The starting design was a helical minibinder of 78 residues, modelled with its first and third helices against a YhcH/YjgK/YiaL family protein from Bacillales.

Target sequence: MILGSLSSWEEHSRYENSVIVETIEELKVILQLEPDLGRIEIRGNEIYVSIMALEAKSLEEQVAEKHEAYIDVHYLIEGEETIGWSPLQEGIEATKPYDAEADYALYPPSSDEILLTLKPGMFAVFFPHDVHRPGMGQPGMKIKKAVIKIHVGLLSS

Starting binder sequence: SQRERDRAVLARLQRLLPTSIRAYARGREMKPLLKDPAVARPYGPDRYDELEAFEPKQERFIPKIIAAIAEVQARLAQ

Predicted complex (target, then binder):
Amino acid sequence: MILGSLSSWEEHSRYENSVIVETIEELKVILQLEPDLGRIEIRGNEIYVSIMALEAKSLEEQVAEKHEAYIDVHYLIEGEETIGWSPLQEGIEATKPYDAEADYALYPPSSDEILLTLKPGMFAVFFPHDVHRPGMGQPGMKIKKAVIKIHVGLLSS
Amino acid sequence: SQRERDRAVLARLQRLLPTSIRAYARGREMKPLLKDPAVARPYGPDRYDELEAFEPKQERFIPKIIAAIAEVQARLAQ
């Protein structure tokens, strides 16, 4: 898991993976266009962005998830979002097994979970070994974010 | 420099435009087919509504890219 902010992006990018750097540079250009909600392709199905608006839910309502084929970049545009993070743990079973067509599995919240509170301009990168529980906060508080999907094949070579 | 930044932005916009046009064309072709469950399965039933809304938003996004290209080109021509 990587936690960062565009406020320090120039420094951050010097030490970051080049695929993640290019992805965030493309996101910065896309956001300047003030896009509507929905999917925007950066590189077909290999790199794409979903611009989303949702209402925050309580910690009790949200489930944890992980992916296998894609890396997630969560970038907060407006509002505030709490995302739970935990490492994949031995012996913890998915509450919903991996769905290869939709690229997700569901997990119960971990007792070792760390809560990350993202403010506008902050981002978090979740790799396939990162279990994350998004969309939390004060119920009814509005969240606007970009979620970027990066196919793992772009980084594994 | 601001000119180097503008050239980099222009290059990204010029790549984004044909990518967005292709995504729009694909969405228009796929949208009526997604009513068939066998075709919709990779997108899931919850994604059908997102794909249906996606097409109109891509249509509005393309003019924004075109306008941004023209604006950056005008700055670089000065």
């Amino acid at each position: 898991m990587i936690l960062g902010s565009l406020s320090s992006w120039e420094e951050h990018s010097r030490y970051e993976n080049s695929v993640i750097v290019e992805t965030i540079e493309e996101l910065k250009v896309i956001l300047q266009l003030e896009p509507d909600l929905g999917r925007i392709e950066i590189r077909g199905n290999e790199i794409y962005v979903s611009i989303m608006a949702l209402e925050a839910k309580s910690l009790e309502e949200q489930v944890a998830e992980k992916h296998e084929a894609y890396i997630d970049v969560h970038y907060l545009i407006e509002g505030e979002e709490t995302i739970g993070w935990s490492p994949l743990q031995e012996g913890i079973e998915a509450t919903k097994p991996y769905d290869a067509e939709a690229d997700y599995a569901l997990y119960p919240p971990s007792s070792d979970e760390i809560l990350l509170t993202l403010k506008p301009g902050m981002f978090a990168v979740f790799f396939p070994h990162d279990v994350h529980r998004p969309g939390m906060g004060q119920p009814g508080m509005k969240i606007k974010k970009a979620v970027i999907k990066i196919h793992v094949g772009l980084l594994s070579s | 420099s601001q000119r180097e930044r503008d050239r980099a932005v222009l290059a990204r916009l010029q790549r984004l435009l044909p990518t967005s046009i292709r995504a729009y064309a694909r969405g228009r072709e796929m949208k009526p087919l997604l009513k068939d469950p066998a075709v919709a399965r990779p997108y899931g039933p919850d994604r059908y509504d997102e794909l249906e809304a996606f097409e109109p938003k891509q249509e509005r996004f393309i003019p924004k890219i075109i306008a941004a290209i023209a604006e950056v080109q005008a700055r670089l021509a000065q």

On binder helix 1, R12, R15 and R26 paired with target glutamates, while L13 and L16 lay against a hydrophobic patch formed by target V29, I30 and L33. Helix 3 set F61 against the same region and ran along the adjoining loop, where binder R60 paired with target D36 and binder K64 hydrogen-bonded to the backbone of target E34.

All structures and binding effects described here were computed, and none was measured. Each mutant was compared with its parent, the best design up to that point. Substitutions always refer to the binder.

## Mutant 1

R12K shortened an arginine that paired with target E22 and E26, K57R altered a contact with target L37, and F61E replaced a ring lying among target I30, L33, P35 and I40. Predicted binding was far weaker, and no reliable pose emerged. A carboxylate in that hydrophobic site was plausibly the main cost.

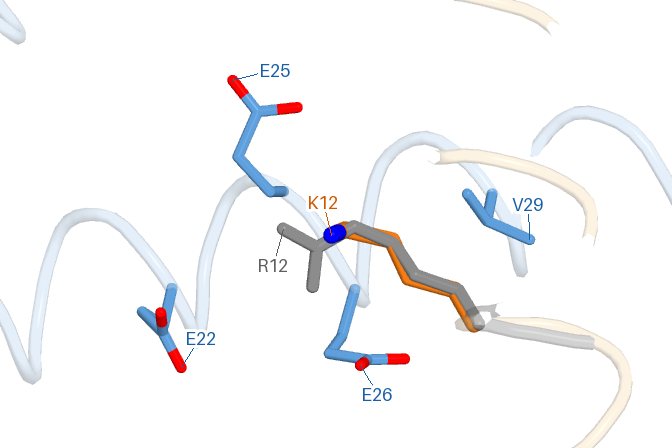
R12K beside target E22, E26 and V29, with the old side chain gray, the new one orange and target residues blue. Dashes in these pictures mark polar contacts in a single prediction; the text counts only contacts that most of the models share.

## Mutant 2

R12N, K57Y and K64I replaced side chains that met target E22 and E26, L37, and the E34 backbone, respectively. The result was a large predicted loss, with the binder's placement uncertain. Removing so much positive charge may have suited this acidic surface poorly.

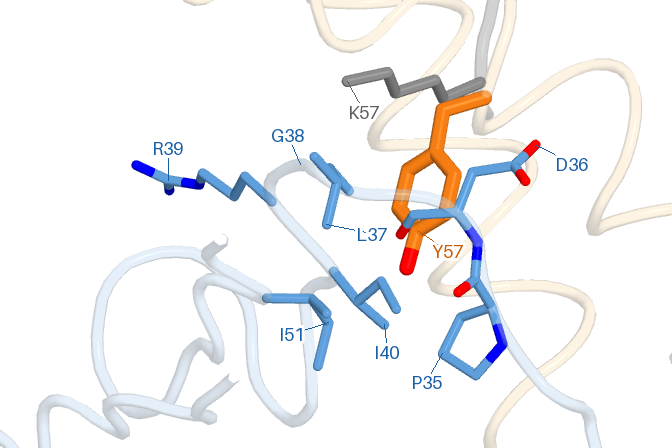
K57Y, overlaid on the parent's pose, near target D36, L37 and G38.

## Mutant 3

R12F exchanged the arginine at target E22 and E26 for an aromatic ring, and K57G removed the side chain on target L37. Y43E and A67V changed positions without lasting contacts. This mutant outperformed the start in silico and became the parent.

The binder shifted, with F12 lying on target E26, V29 and I30 and binder V9 reaching V29. Binder E43 met target K96 and Y104, forming a backbone hydrogen bond to the latter, while V67 stayed clear. Hydrophobic coverage may have repaid the lost salt bridges, although no substitution was isolated.

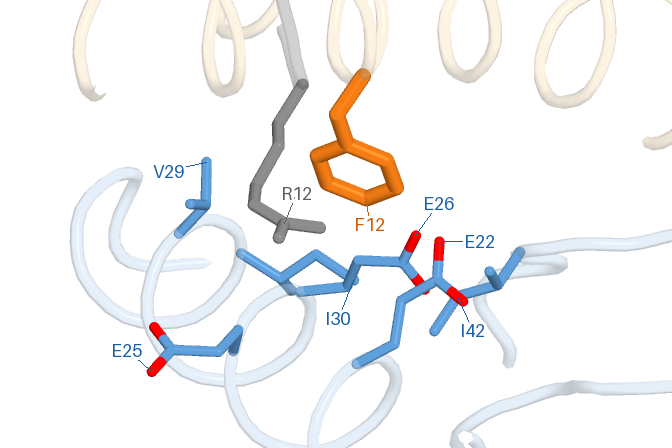
R12F among target E22, E26, V29 and I30.

## Mutant 4

T19V altered a contact with target E41, E43L replaced the glutamate at target K96 and Y104, and R47Q neutralized a partner of target E65. Predicted binding was greatly reduced, and the complex could not be modelled with confidence. Lost charge interactions at binder positions 43 and 47 were one possible cause.

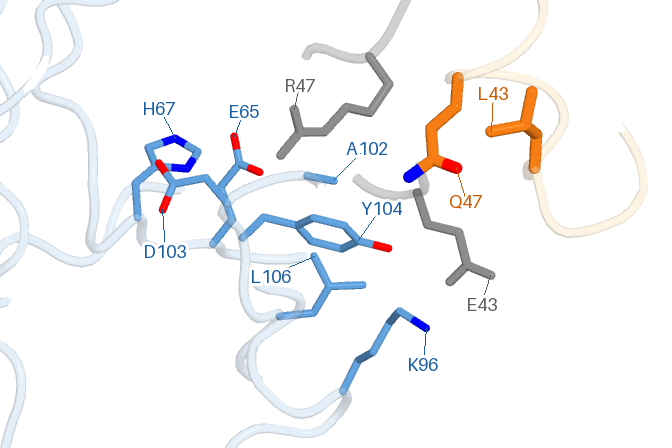
E43L and R47Q, overlaid on the parent's pose, near target E65, K96 and Y104.

## Mutant 5

V9E put a charge where valine touched target V29. F12R and E43Y restored the original residues opposite the hydrophobic patch and target Y104. The mutant underperformed in silico. Binder R12 recovered its salt bridges, but E9 only grazed target Q32 and helix 2 lost contacts, suggesting that the bridges could not offset the missing packing.

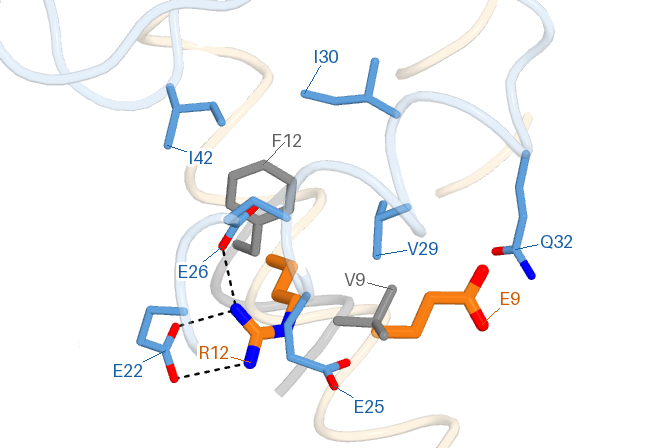
F12R and V9E beside target E22, E26, V29 and Q32.

## Mutant 6

L16N made polar a leucine that lightly touched target I30 and I40 to I42, and K64R enlarged the lysine at target L33 and E34. A large predicted loss followed. It came despite new bonds from N16 to the target E41 backbone and from R64 to target D36. The amide may have been costly to bury among isoleucines.

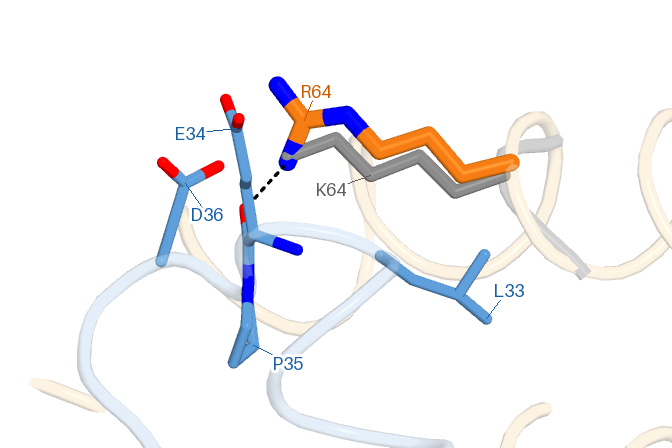
K64R beside target L33, E34 and D36.

## Mutant 7

F12I changed the ring on the hydrophobic patch, R26E and E43K reversed charges facing target E41 and K96, and A68Q enlarged a contact with target L33. Predicted binding was weaker. Binder I12 did not reach target I30, E26 faced the like charge of target E41, and K43 merely brushed target Y104. Both repulsion and poorer packing probably contributed.

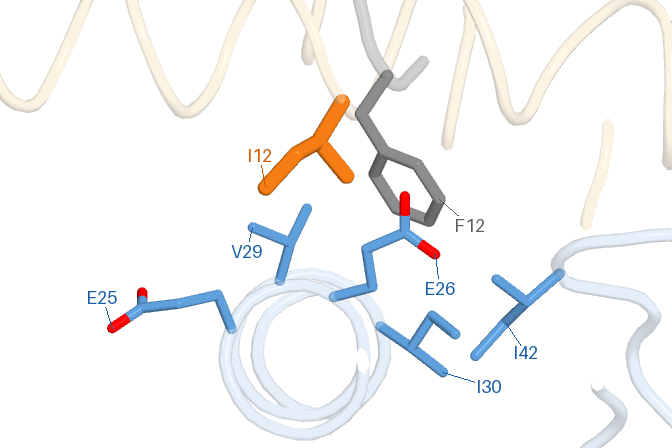
F12I near target E26, V29 and I30.

## Mutant 8

T19V again altered the contact with target E41, now alongside P42I, at a proline touching target A102, and P63A, at one with no lasting contact. Predicted binding improved, and all three were carried forward.

Binder V19 stayed on target E41, while I42 and A63 made no stable contact. The pose moved: binder F54 reached target L37 and G38, K64 added a hydrogen bond to the target L33 backbone, and E43 left target K96 and Y104. Replacing the prolines may have let the helices settle differently. The result also suggested that T19V alone did not explain mutant 4.

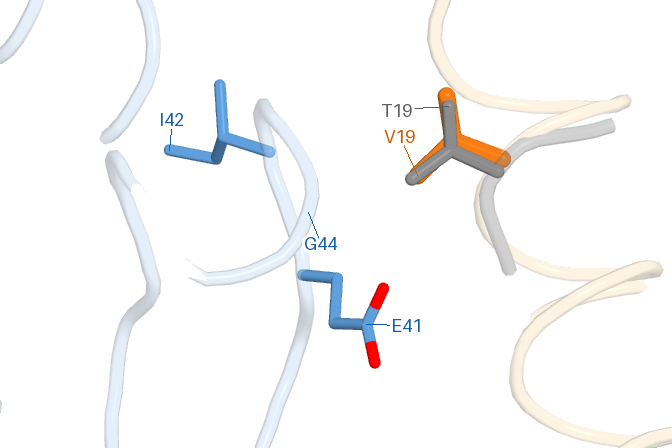
T19V beside target E41 and I42.

## Mutant 9

V9I, V19P and F54L changed residues resting on target V29, E41, and L37 and G38, respectively. The mutant markedly underperformed in silico. Binder I9 kept its contact, but P19 and L54 lost theirs, and the salt bridge from R26 to target E41 disappeared. Proline, which lacks a backbone amide hydrogen, may have distorted helix 1.

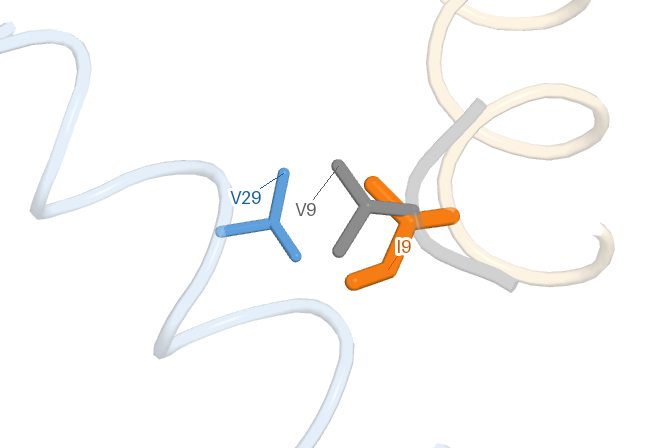
V9I beside target V29.

## Mutant 10

R60I, F61L and K64F replaced the helix 3 residues engaging target D36, the site around I30 and P35, and the backbone of L33 and E34. Predicted binding fell sharply, leaving no dependable pose. Nonpolar side chains could not reproduce the bonds to the target loop, and leucine probably filled less space than the ring.

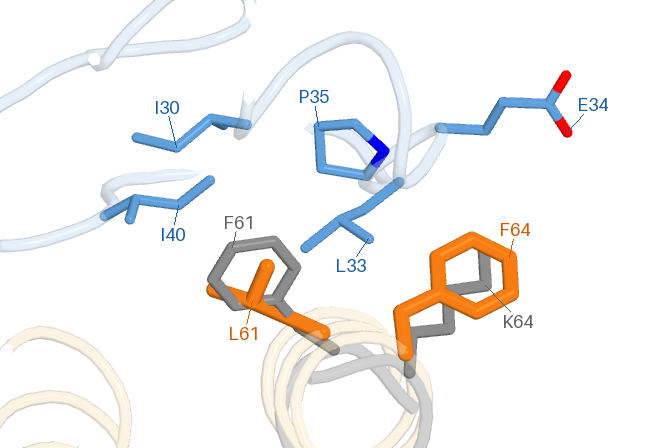
F61L and K64F, overlaid on the parent's pose, near target I30, L33, E34 and P35.

## Mutant 11

R15G and R26K changed the partners of target E26 and E41, and K64N shortened the lysine at target L33 and E34. The predicted loss was large. Both salt bridges vanished, and N64 held only target L33. Since K26 kept its charge yet lost its partner, arginine's reach may have mattered.

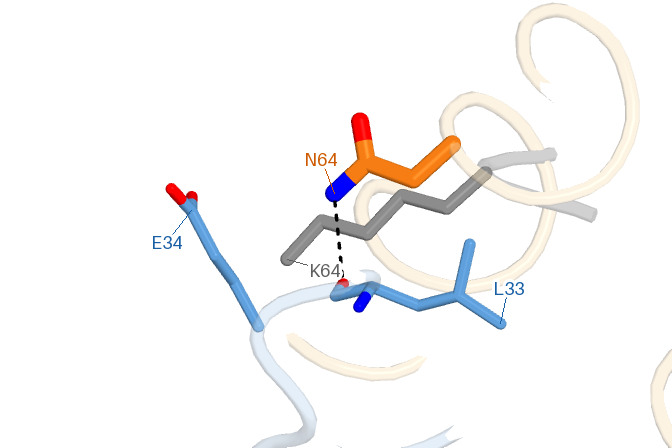
K64N beside target L33 and E34.

## Mutant 12

R26H replaced the partner of target E41, and F61I the ring at the hydrophobic patch. G57H and A68M enlarged residues that grazed target D36 and L33. Predicted binding was much weaker. Binder H57 and M68 gained packing, but H26 disengaged and I61 retained only target P35. Peripheral contacts apparently could not replace the central ones.

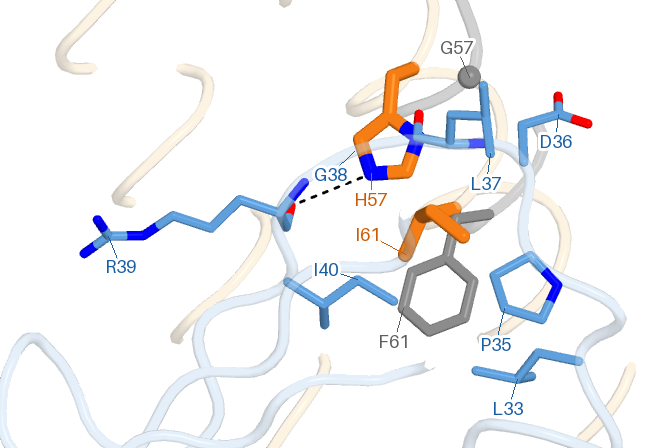
F61I and G57H near target L33, P35, D36 and I40.

## Mutant 13

F54W enlarged the ring on target L37 and G38, and Q58H replaced a glutamine that no longer had a stable contact. The pair gave a predicted gain, and the mutant became the parent. Binder W54 lay on target G38 and hydrogen-bonded to the backbone of target R39, a residue that H58 only brushed. Unlike phenylalanine, tryptophan carries a hydrogen-bond donor in its ring, making it the likelier contributor, though it was not tested alone.

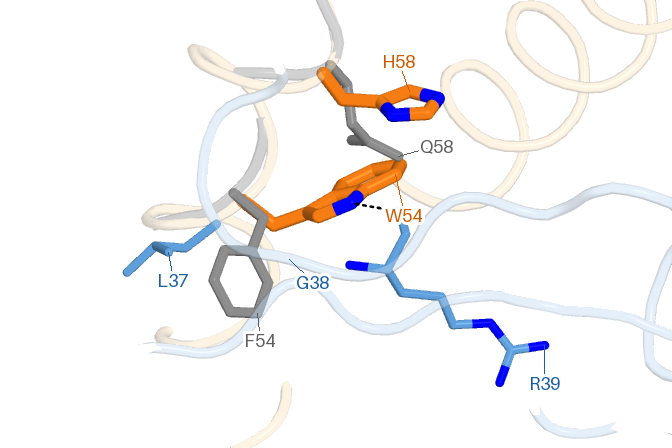
F54W and Q58H beside target L37, G38 and R39.

## Mutant 14

L16F enlarged the leucine loosely facing target I30 and I40, and K64R revisited the lysine at target L33 and E34. Predicted binding was reduced. Binder F16 packed against both isoleucines and R64 kept the backbone bonds, but W54 lost target G38 and R39. Added bulk may have eased the neighboring interface apart.

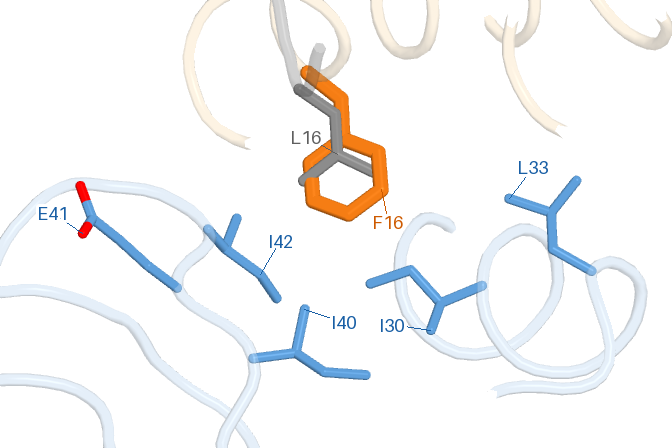
L16F among target I30, L33, I40 and I42.

## Mutant 15

F12V shrank the ring on target V29 and I30, and A23V enlarged a contact with target E41. R60K and K64Y altered the partners of target D36 and the L33 and E34 backbone. The mutant underperformed badly in silico and could not be placed reliably. No contacts were available to explain this, although valine's low helix propensity may have contributed.

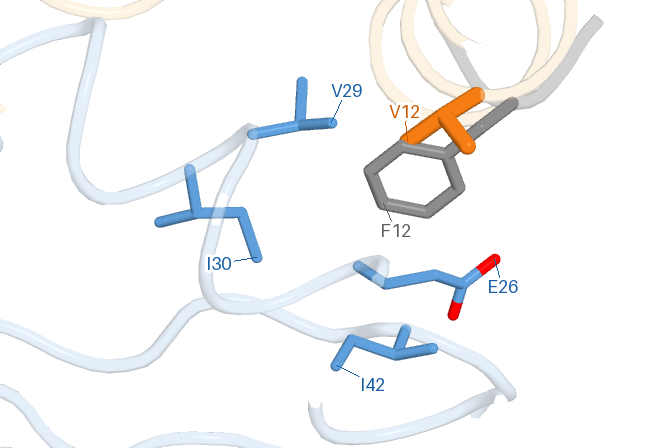
F12V near target E26, V29 and I30.

## Mutant 16

R15D and R26I removed the arginines paired with target E26 and E41, while A23L and G57A added bulk near target E41 and D36. Predicted binding was far weaker, with no trustworthy pose. Helix 1 had probably lost its charge complementarity, with an aspartate now at a position that had faced a glutamate.

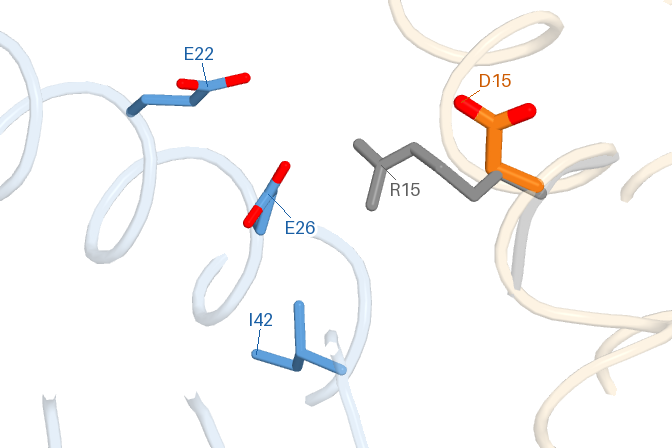
R15D, overlaid on the parent's pose, near target E22 and E26.

## Mutant 17

V19L lengthened the residue on target E41, and K64R again replaced the lysine at target L33 and E34. The outcome was a predicted loss. Binder L19 moved to target I42, while R64 reproduced the lysine's interactions, so the contacts offered no clear explanation.

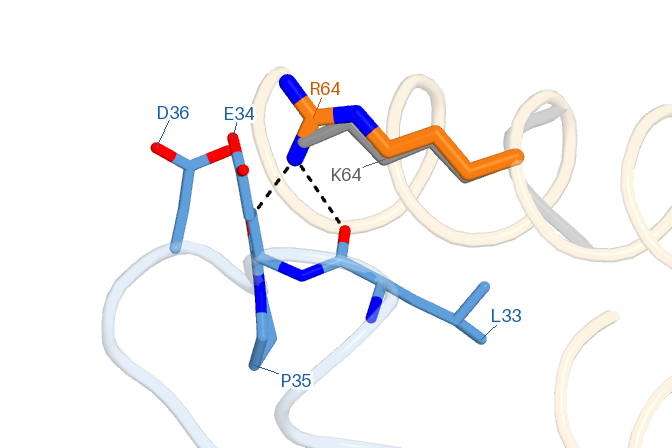
K64R near target L33, E34 and P35.

## Mutant 18

L16K introduced a charge where leucine skimmed target I30, I40 and I42, and R60N neutralized the partner of target D36. Predicted binding was severely reduced. Binder K16 bonded to the target E41 backbone, N60 kept only a hydrogen bond to D36, and packing was lost elsewhere. As in mutant 6, a backbone bond seemed poor compensation for polarity at position 16.

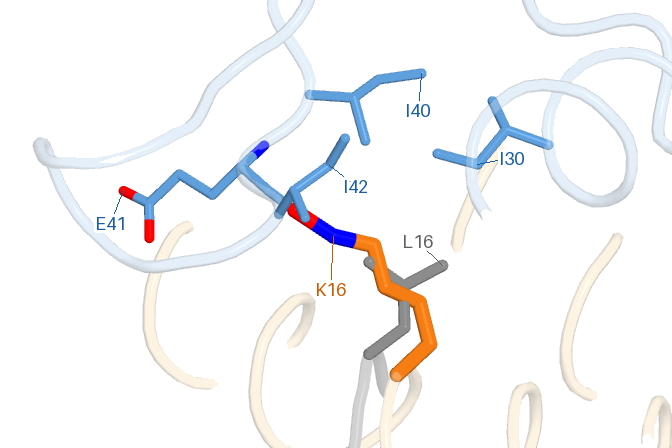
L16K among target I30, I40, E41 and I42.

## Mutant 19

R15M and R60Y replaced the arginines paired with target E26 and D36, and G57A added a methyl group beside D36. This mutant underperformed its parent in silico. Binder A57 packed against D36, but both salt bridges were gone, as was the bond from K64 to target E34. These polar losses probably outweighed the added packing.

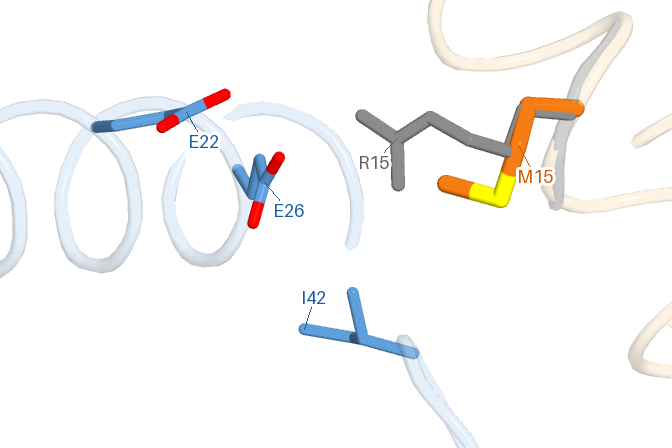
R15M near target E22, E26 and I42.

## The resulting design

Mutant 13 was the best design overall, with far stronger predicted binding than the start and a confidently modelled interface. It carried R12F, T19V, P42I, Y43E, F54W, K57G, Q58H, P63A and A67V.

Final binder sequence: SQRERDRAVLAFLQRLLPVSIRAYARGREMKPLLKDPAVARIEGPDRYDELEAWEPGHERFIAKIIVAIAEVQARLAQ

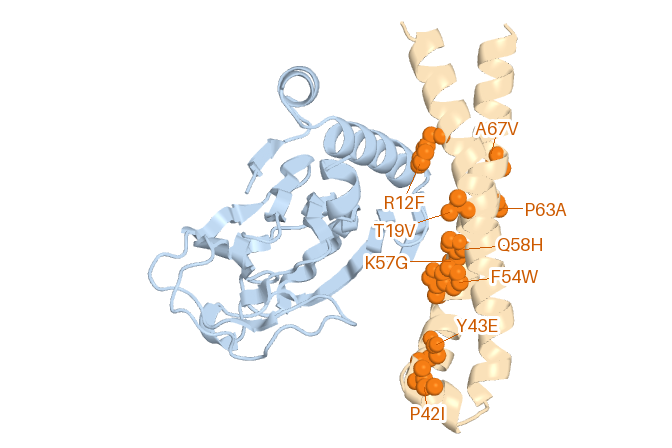
The final complex, with the target pale blue, the binder pale orange and side chains that differ from the start as orange spheres.

The predictions favored a hydrophobic center bordered by positive charge, although grouped substitutions left each position's contribution an inference. At the center, aromatic binder residues F12 and F61, supported by V9 and L13, covered target V29, I30, L33 and I40. Around them, binder arginines 15, 26 and 60 paired with target E26, E41 and D36, and binder W54 and K64 donated hydrogen bonds to the target backbone. Modest nonpolar side chains suited binder positions 16, 19 and 23.

The predictions disfavored designs that shortened, neutralized or reversed those arginines, gave up the rings at positions 12 and 61, or replaced K64, even with arginine. They also weighed against a polar or bulkier residue at position 16 and a proline at position 19.